# A minibinder interface with 7,8-dihydroneopterin aldolase

The starting design was an 87-residue minibinder that laid its helices 1 and 4 against a mostly helical surface of 7,8-dihydroneopterin aldolase from a Verrucomicrobiales bacterium. All structures and binding effects here were computed, not observed.

Target: MEPAYKYIMMNDRIVIREMEIQCSIGVPEEERAEPQALRVTIEMDVDTAPSAKTDSIEQTVDYFLVYQRVHALSAARPRKLIETLAEEISQMVLGEFQVKTVSVQIDKFILPNTRAVSVEIQRRQN

Starting binder: GGGRTSAQDDELIRLFMAAAMKNFKDALSPELQRLIEEFLANPEVRPTREDVERLIRLVREAIENAKNKTFFEVFLEALERALRRMQ

Predicted starting complex, target first:
Amino acid sequence: MEPAYKYIMMNDRIVIREMEIQCSIGVPEEERAEPQALRVTIEMDVDTAPSAKTDSIEQTVDYFLVYQRVHALSAARPRKLIETLAEEISQMVLGEFQVKTVSVQIDKFILPNTRAVSVEIQRRQN
Amino acid sequence: GGGRTSAQDDELIRLFMAAAMKNFKDALSPELQRLIEEFLANPEVRPTREDVERLIRLVREAIENAKNKTFFEVFLEALERALRRMQ
Repeated sequence: MEPAYKYIMMNDRIVIREMEIQCSIGVPEEERAEPQALRVTIEMDVDTAPSAKTDSIEQTVDYFLVYQRVHALSAARPRKLIETLAEEISQMVLGEFQVKTVSVQIDKFILPNTRAVSVEIQRRQN
Repeated sequence: GGGRTSAQDDELIRLFMAAAMKNFKDALSPELQRLIEEFLANPEVRPTREDVERLIRLVREAIENAKNKTFFEVFLEALERALRRMQ
């Protein structure tokens, strides 16, 4: 049984799961010279009851626009750390969409014999 | 406005344009490069319906030539969505 504090933070979520993006990323300059594939999962806490009642996109998060903005943001400039990209994605989602809590996971495929190296963050509005 | 992209669509399209020039320039035809440069140089001029239709044609061409098609496929989706919202 999970700790009680996890239960009180449970909300409906819209999830974009394992989208492949291109990003110029890595600490060594030669690694950043060309974009590489990363995998991004975004979980957005949003109450889905209003949109389910009205069947209206205006009552929910436009996940297609989120997906498009993540691709554009990720491709727009080089970065050294996947944490930096995760932070930028979280702040874009919180700042541009009516989402109170966002979780972002980014997978990087850099280590031999390893499925991925990942960063996982969660950010909230005030 | 009904003949030009919304502010939100304009912002997204410009993010793709800047990324294309910076990271995917080798896939861009000379015509597409010049068109993007013109828009980036004029940030207050939002694309018309005709501009978006032209961008769609040119980005489709870039998809055929690109080593990594995903970036341009999402760029195309953004343009097509913007066009539908201009009807």

Helix 1 ran along the target from L65 to A75 and reached its loop residue P35. Helix 4 covered target F64, Y67, Q68, H71 and A75. Binder E11 and R81 formed salt bridges with target R69 and D62, respectively. Each trial was compared with the parent, the best design up to that point. Replacements always refer to binder positions.

## Helix 4 and the interface edges

Trial 1, V74->I, enlarged a helix 4 valine that rested against target Y67, Q68 and H71. The predicted grip on the target loosened. The variant could not be placed reliably, suggesting that this site was sensitive to side-chain shape.

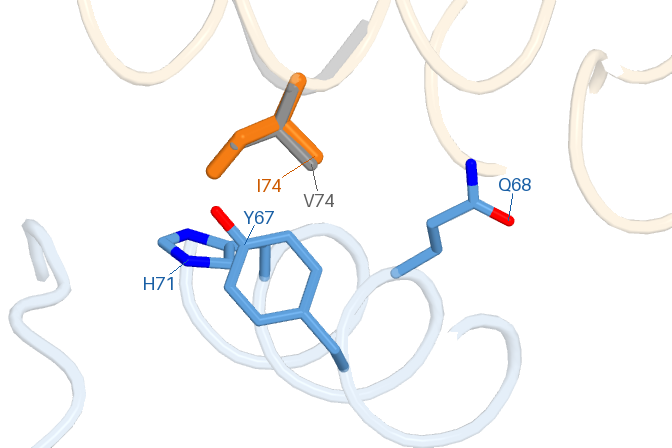
V74->I beside target Y67, Q68 and H71, with the old side chain gray, the new one orange and target residues blue. Each close-up shows one of several predicted models, with close polar atoms joined by dashes; some don't hold up in repeat predictions, and the text doesn't count them.

Trial 2, N68->H, changed a loop asparagine that touched and hydrogen-bonded to target Q22. The variant was modelled as equivalent to the parent. Histidine kept both interactions, so either polar group seemed to serve.

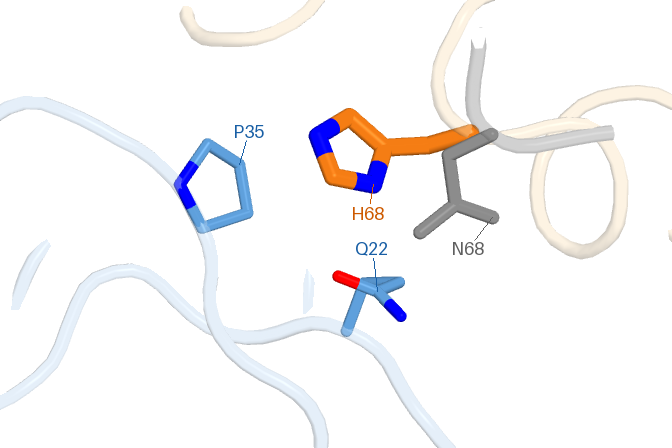
N68->H with target Q22 and P35.

In trial 3, Q8->I removed a helix 1 glutamine that contacted target L65 and made a backbone hydrogen bond with target R69. The computed verdict was neutral. Isoleucine only grazed those residues, while binder F24 gained contact with target A75. The glutamine's interactions were apparently dispensable.

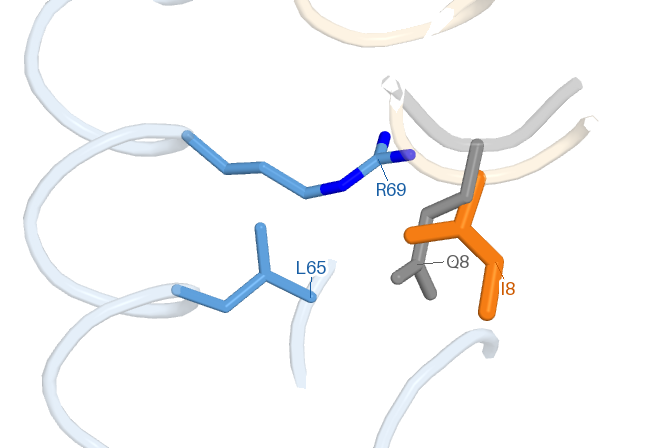
Q8->I with target L65 and R69.

Trial 4, V74->N, put an amide in place of the valine lying against target Y67, Q68 and H71. The design became a weaker binder in the prediction. No dependable pose emerged. A polar group probably substituted poorly for valine's hydrocarbon surface.

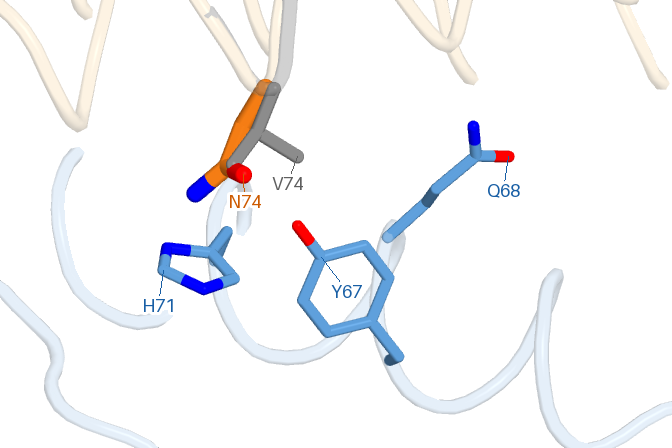
V74->N laid onto the parent's pose, with target Y67, Q68 and H71.

Trial 5, F24->W, enlarged the helix 1 ring that sat on target P35. The modelled grip neither tightened nor loosened. Tryptophan kept P35 and reached target Q22 and A75, but binder N68 lost its hydrogen bond to Q22. These changes may have cancelled out.

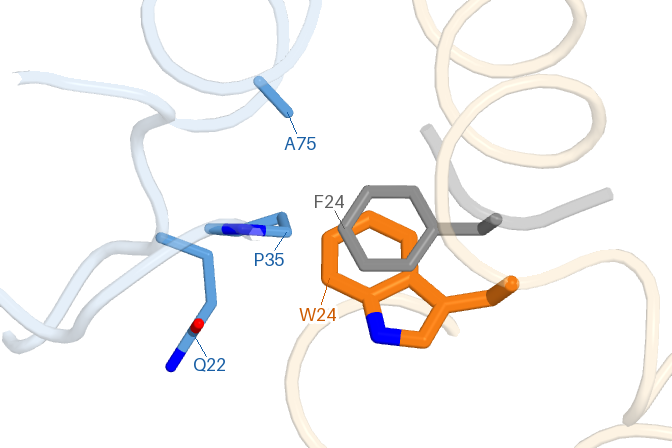
F24->W with target Q22, P35 and A75.

## Along helix 1

Trial 6, N23->L, replaced an asparagine that hydrogen-bonded to the backbone of target A75. The variant behaved as an improved binder in the calculation and became the parent. Leucine nestled among target C23, S24, P35 and A75. Covering this largely nonpolar patch was probably worth more than the hydrogen bond.

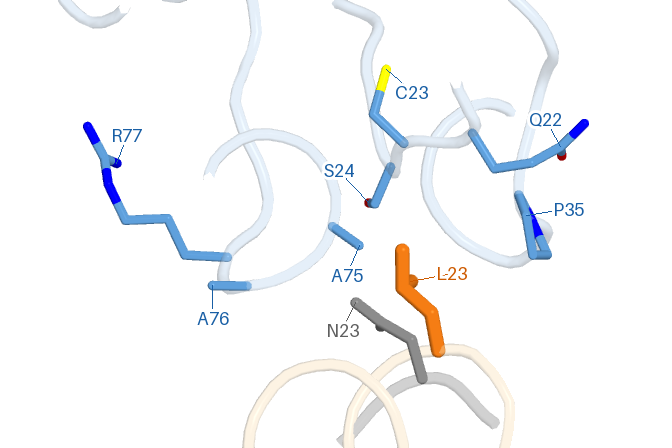
N23->L with target C23, S24, P35, A75 and their neighbours.

In trial 7, E11->W removed the glutamate paired with target R69. The predicted verdict was a loss, and the binding pose was uncertain. Tryptophan could not form the salt bridge, which likely mattered more than any relief from repulsion by nearby target E96. Its bulk may also have interfered.

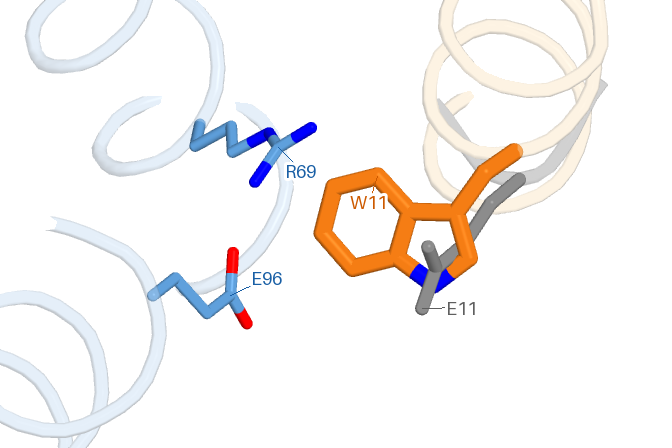
E11->W with target R69 and E96.

Trial 8, F24->P, replaced a ring that touched target Q22 and P35 in the current parent. With proline there, predicted binding became much weaker, and no convincing complex was found. Proline lacks a backbone NH and strains helices, so it may have distorted the end of helix 1 as well as removing the aromatic contact.

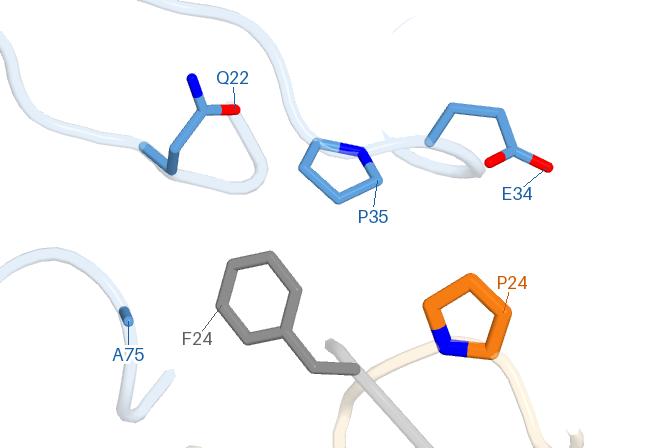
F24->P laid onto the parent's pose, with target Q22, E34, P35 and A75.

Trial 9, F16->Y, added a hydroxyl to the ring lying against target Q68, H71 and A72. The computed grip loosened sharply. The variant had no trustworthy pose. The hydroxyl may have been crowded, or buried without a hydrogen-bond partner.

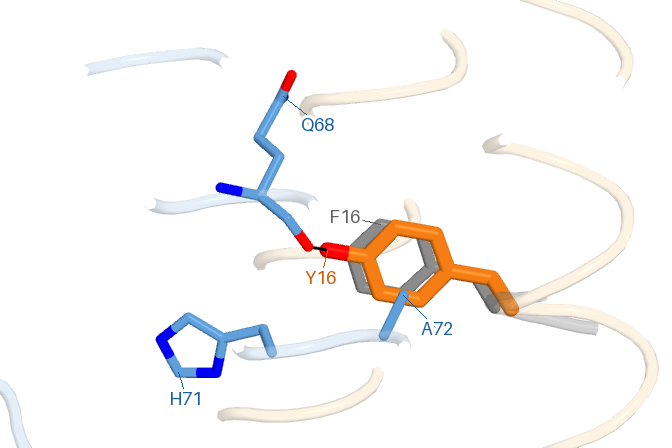
F16->Y with target Q68, H71 and A72.

Trial 10, F16->L, exchanged that same ring, on target Q68, H71 and A72, for a smaller aliphatic group. The variant was predicted to match the parent, which was kept. Leucine touched only A72, and binder L15, A19 and R81 lost their packing against target A72, A76 and F64, respectively. The site seemed to tolerate less bulk far better than an added polar tip.

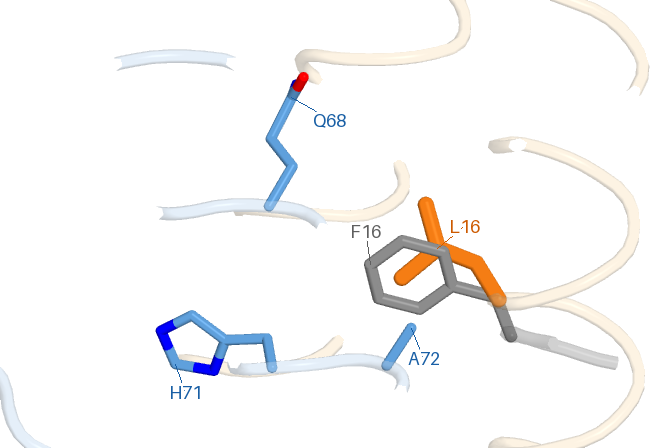
F16->L with target Q68, H71 and A72.

## Both helices against target residues 64 to 76

In trial 11, E77->V changed a helix 4 glutamate that leaned on target F64. The modelled verdict was a loss. Valine still touched F64, so the contacts did not explain the result. Its lower helix propensity or the missing charge may have contributed.

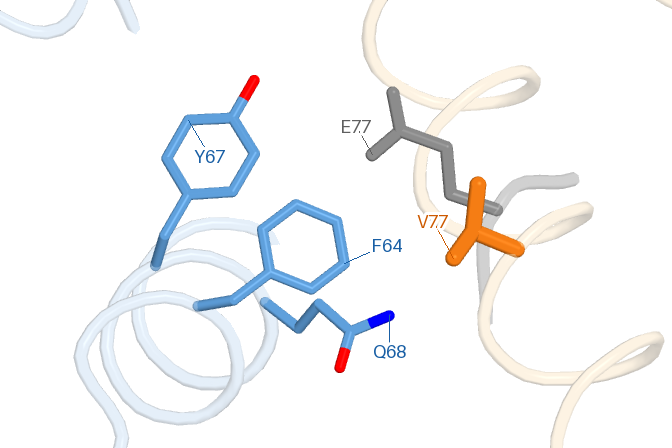
E77->V with target F64, Y67 and Q68.

Trial 12, L15->I, swapped the helix 1 leucine on target A72 for its isomer. The design became a weaker binder by computation and could not be positioned with confidence. Isoleucine branches closer to the backbone, which may have spoiled the fit against the target helix.

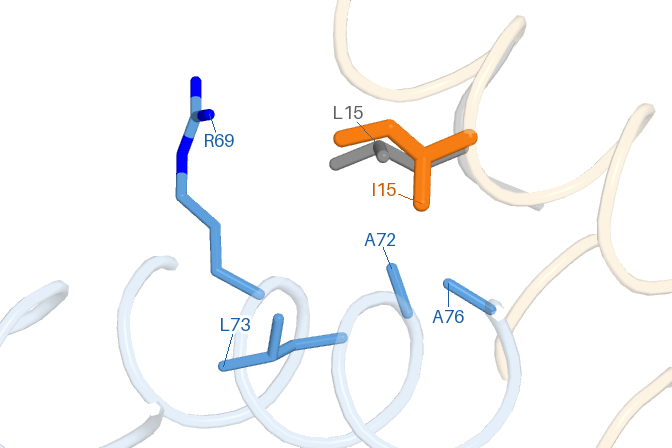
L15->I with target R69, A72, L73 and A76.

Trial 13, V74->T, exchanged a methyl for a hydroxyl on the valine contacting target Y67, Q68 and H71. The predicted grip loosened greatly, and the pose was unresolved. Threonine is nearly valine's shape, which pointed to polarity as the problem. Together with the isoleucine and asparagine results, this suggested a need for a side chain both small and nonpolar.

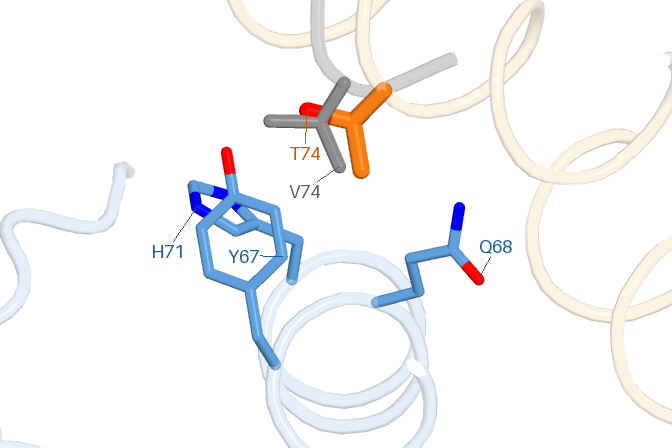
V74->T with target Y67, Q68 and H71.

Trial 14, A78->V, enlarged a helix 4 alanine that just brushed target Q68. The variant was computed to bind about as well as the parent. Valine made fuller contact with Q68, while binder A19 lost contact with target A76. There seemed to be room here, but little to gain by filling it.

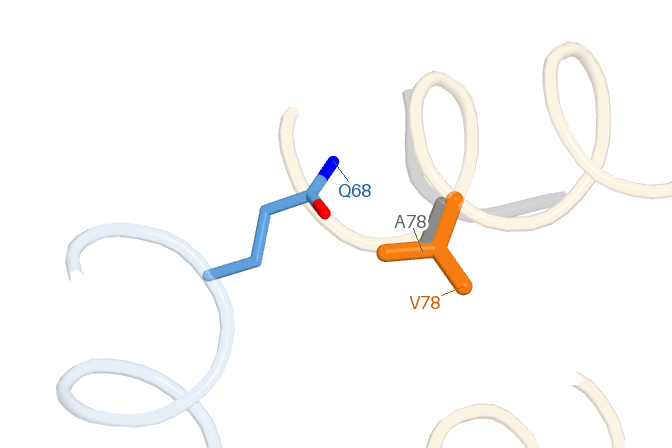
A78->V with target Q68.

## The C-terminal part of helix 1

In trial 15, A19->G removed the methyl that pressed on target A75 and A76. The predicted verdict was a gain, and the variant became the parent. Glycine hardly touched either alanine, but binder A18 now met target A76. Binder F24 and R81 lost their packing on target P35 and F64, respectively. Glycine usually destabilizes a helix, but here it may have let the two helices settle closer.

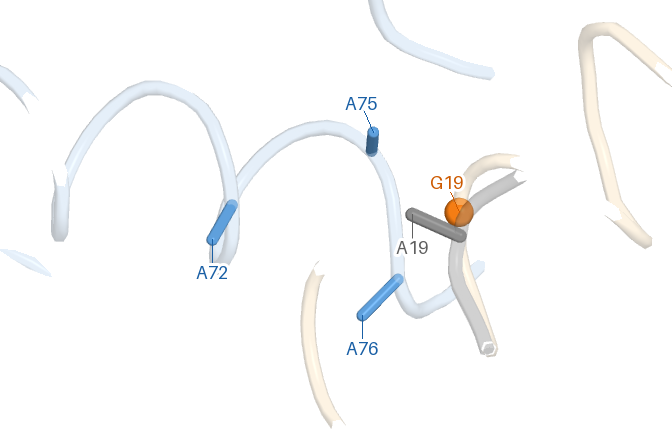
A19->G with target A72, A75 and A76.

Trial 16, G19->Y, placed a large ring where glycine had skimmed target A75 and A76. The design became a far weaker binder in the model, with no credible pose. A position that favored glycine over alanine probably had no space for tyrosine.

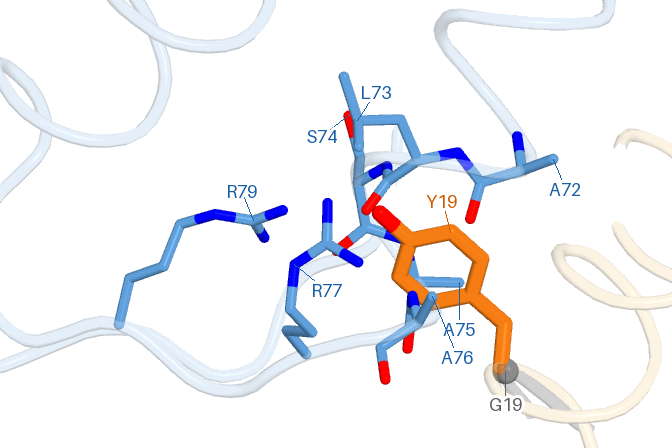
G19->Y laid onto the parent's pose, with target A72, A75, A76 and their neighbours.

Trial 17, K22->E, reversed the charge of a lysine in glancing contact with target A75, A76 and P78. The predicted grip tightened, and this variant became the parent. Glutamate lay against target R77 and P78. A negative charge plausibly suited the neighbouring arginine better, although no salt bridge was seen in the model.

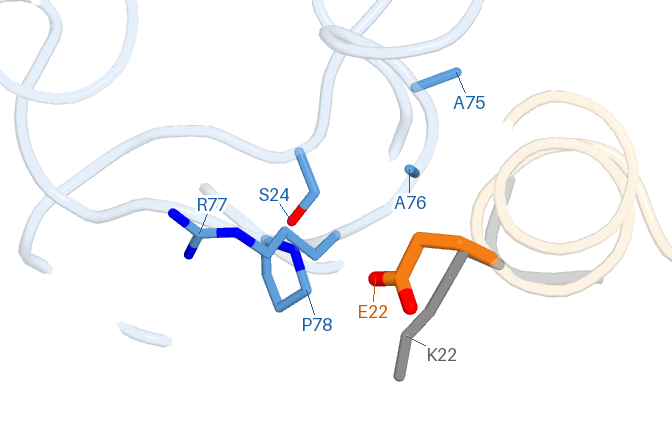
K22->E with target A75, A76, R77 and P78.

Trial 18, L23->F, enlarged the leucine seated among target Q22, C23, S24, P35 and A75. The variant behaved as a severely compromised binder in the prediction. Phenylalanine kept S24, P35 and A75, but left Q22 and C23 for target R77 and P78, while binder E22 lost its contact with P78. The ring apparently fitted the leucine's niche poorly and intruded on its neighbour.

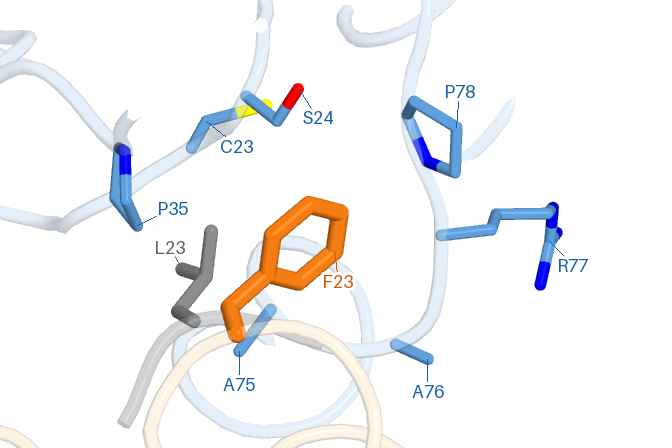
L23->F with target C23, S24, P35, A75, R77 and P78.

In trial 19, L23->Y put a hydroxyl-bearing ring in place of the same leucine, amid target Q22, C23, S24, P35 and A75. The computed verdict was a large loss. No reliable pose was obtained. As with phenylalanine, an aromatic ring seemed too bulky for the site.

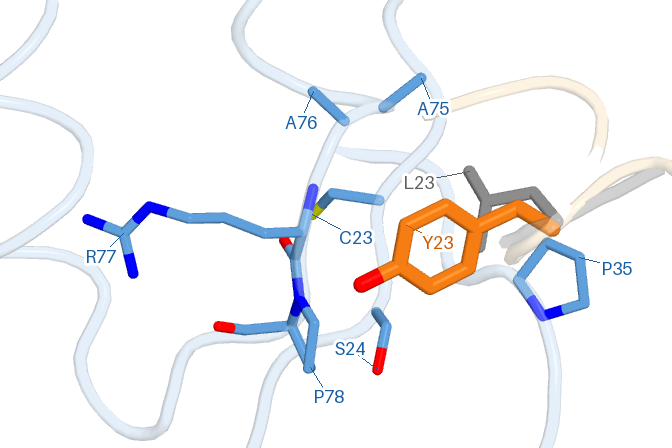
L23->Y laid onto the parent's pose, with target C23, S24, P35, A75, R77 and P78.

## The interface as a whole

The best design came from trial 17 and carried A19->G/K22->E/N23->L. Its interface was modelled with confidence, and its predicted binding was far better than that of the starting design.

Final binder: GGGRTSAQDDELIRLFMAGAMELFKDALSPELQRLIEEFLANPEVRPTREDVERLIRLVREAIENAKNKTFFEVFLEALERALRRMQ

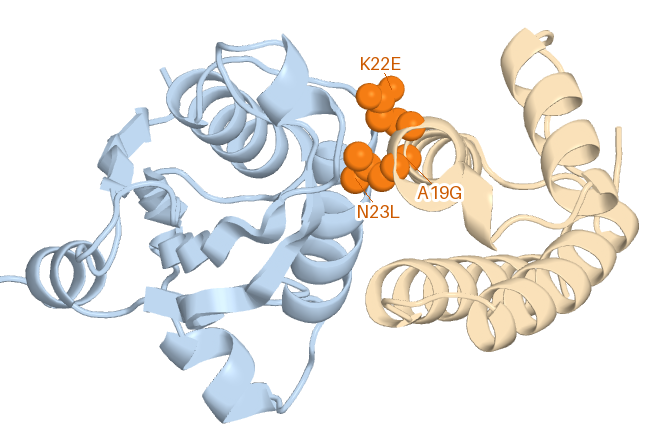
The final complex, with the target pale blue, the binder pale orange and side chains that differ from the start as orange spheres.

The predictions favored a close, mostly nonpolar fit along the target helix. Binder L12, L15 and F16 covered target Q68, R69, H71 and A72, while binder V74 met target Y67, Q68 and H71, and binder F71 met target A75. Position 15 preferred leucine to isoleucine, position 16 accepted phenylalanine or leucine, and position 74 preferred valine to every alternative tried. Glycine was favored at position 19, opposite target A75 and A76, and leucine at position 23, in the niche by target C23, S24 and P35.

Around this core, the predictions favored glutamate at binder positions 11 and 22, near target R69 and R77, and at position 77, against target F64. Binder positions 8, 68 and 78 each tolerated the replacement tried, and position 24 accepted either phenylalanine or tryptophan. They argued against aromatic rings at 11, 19 and 23, a hydroxyl at 16, polar or larger groups at 74, valine at 77 and proline at 24.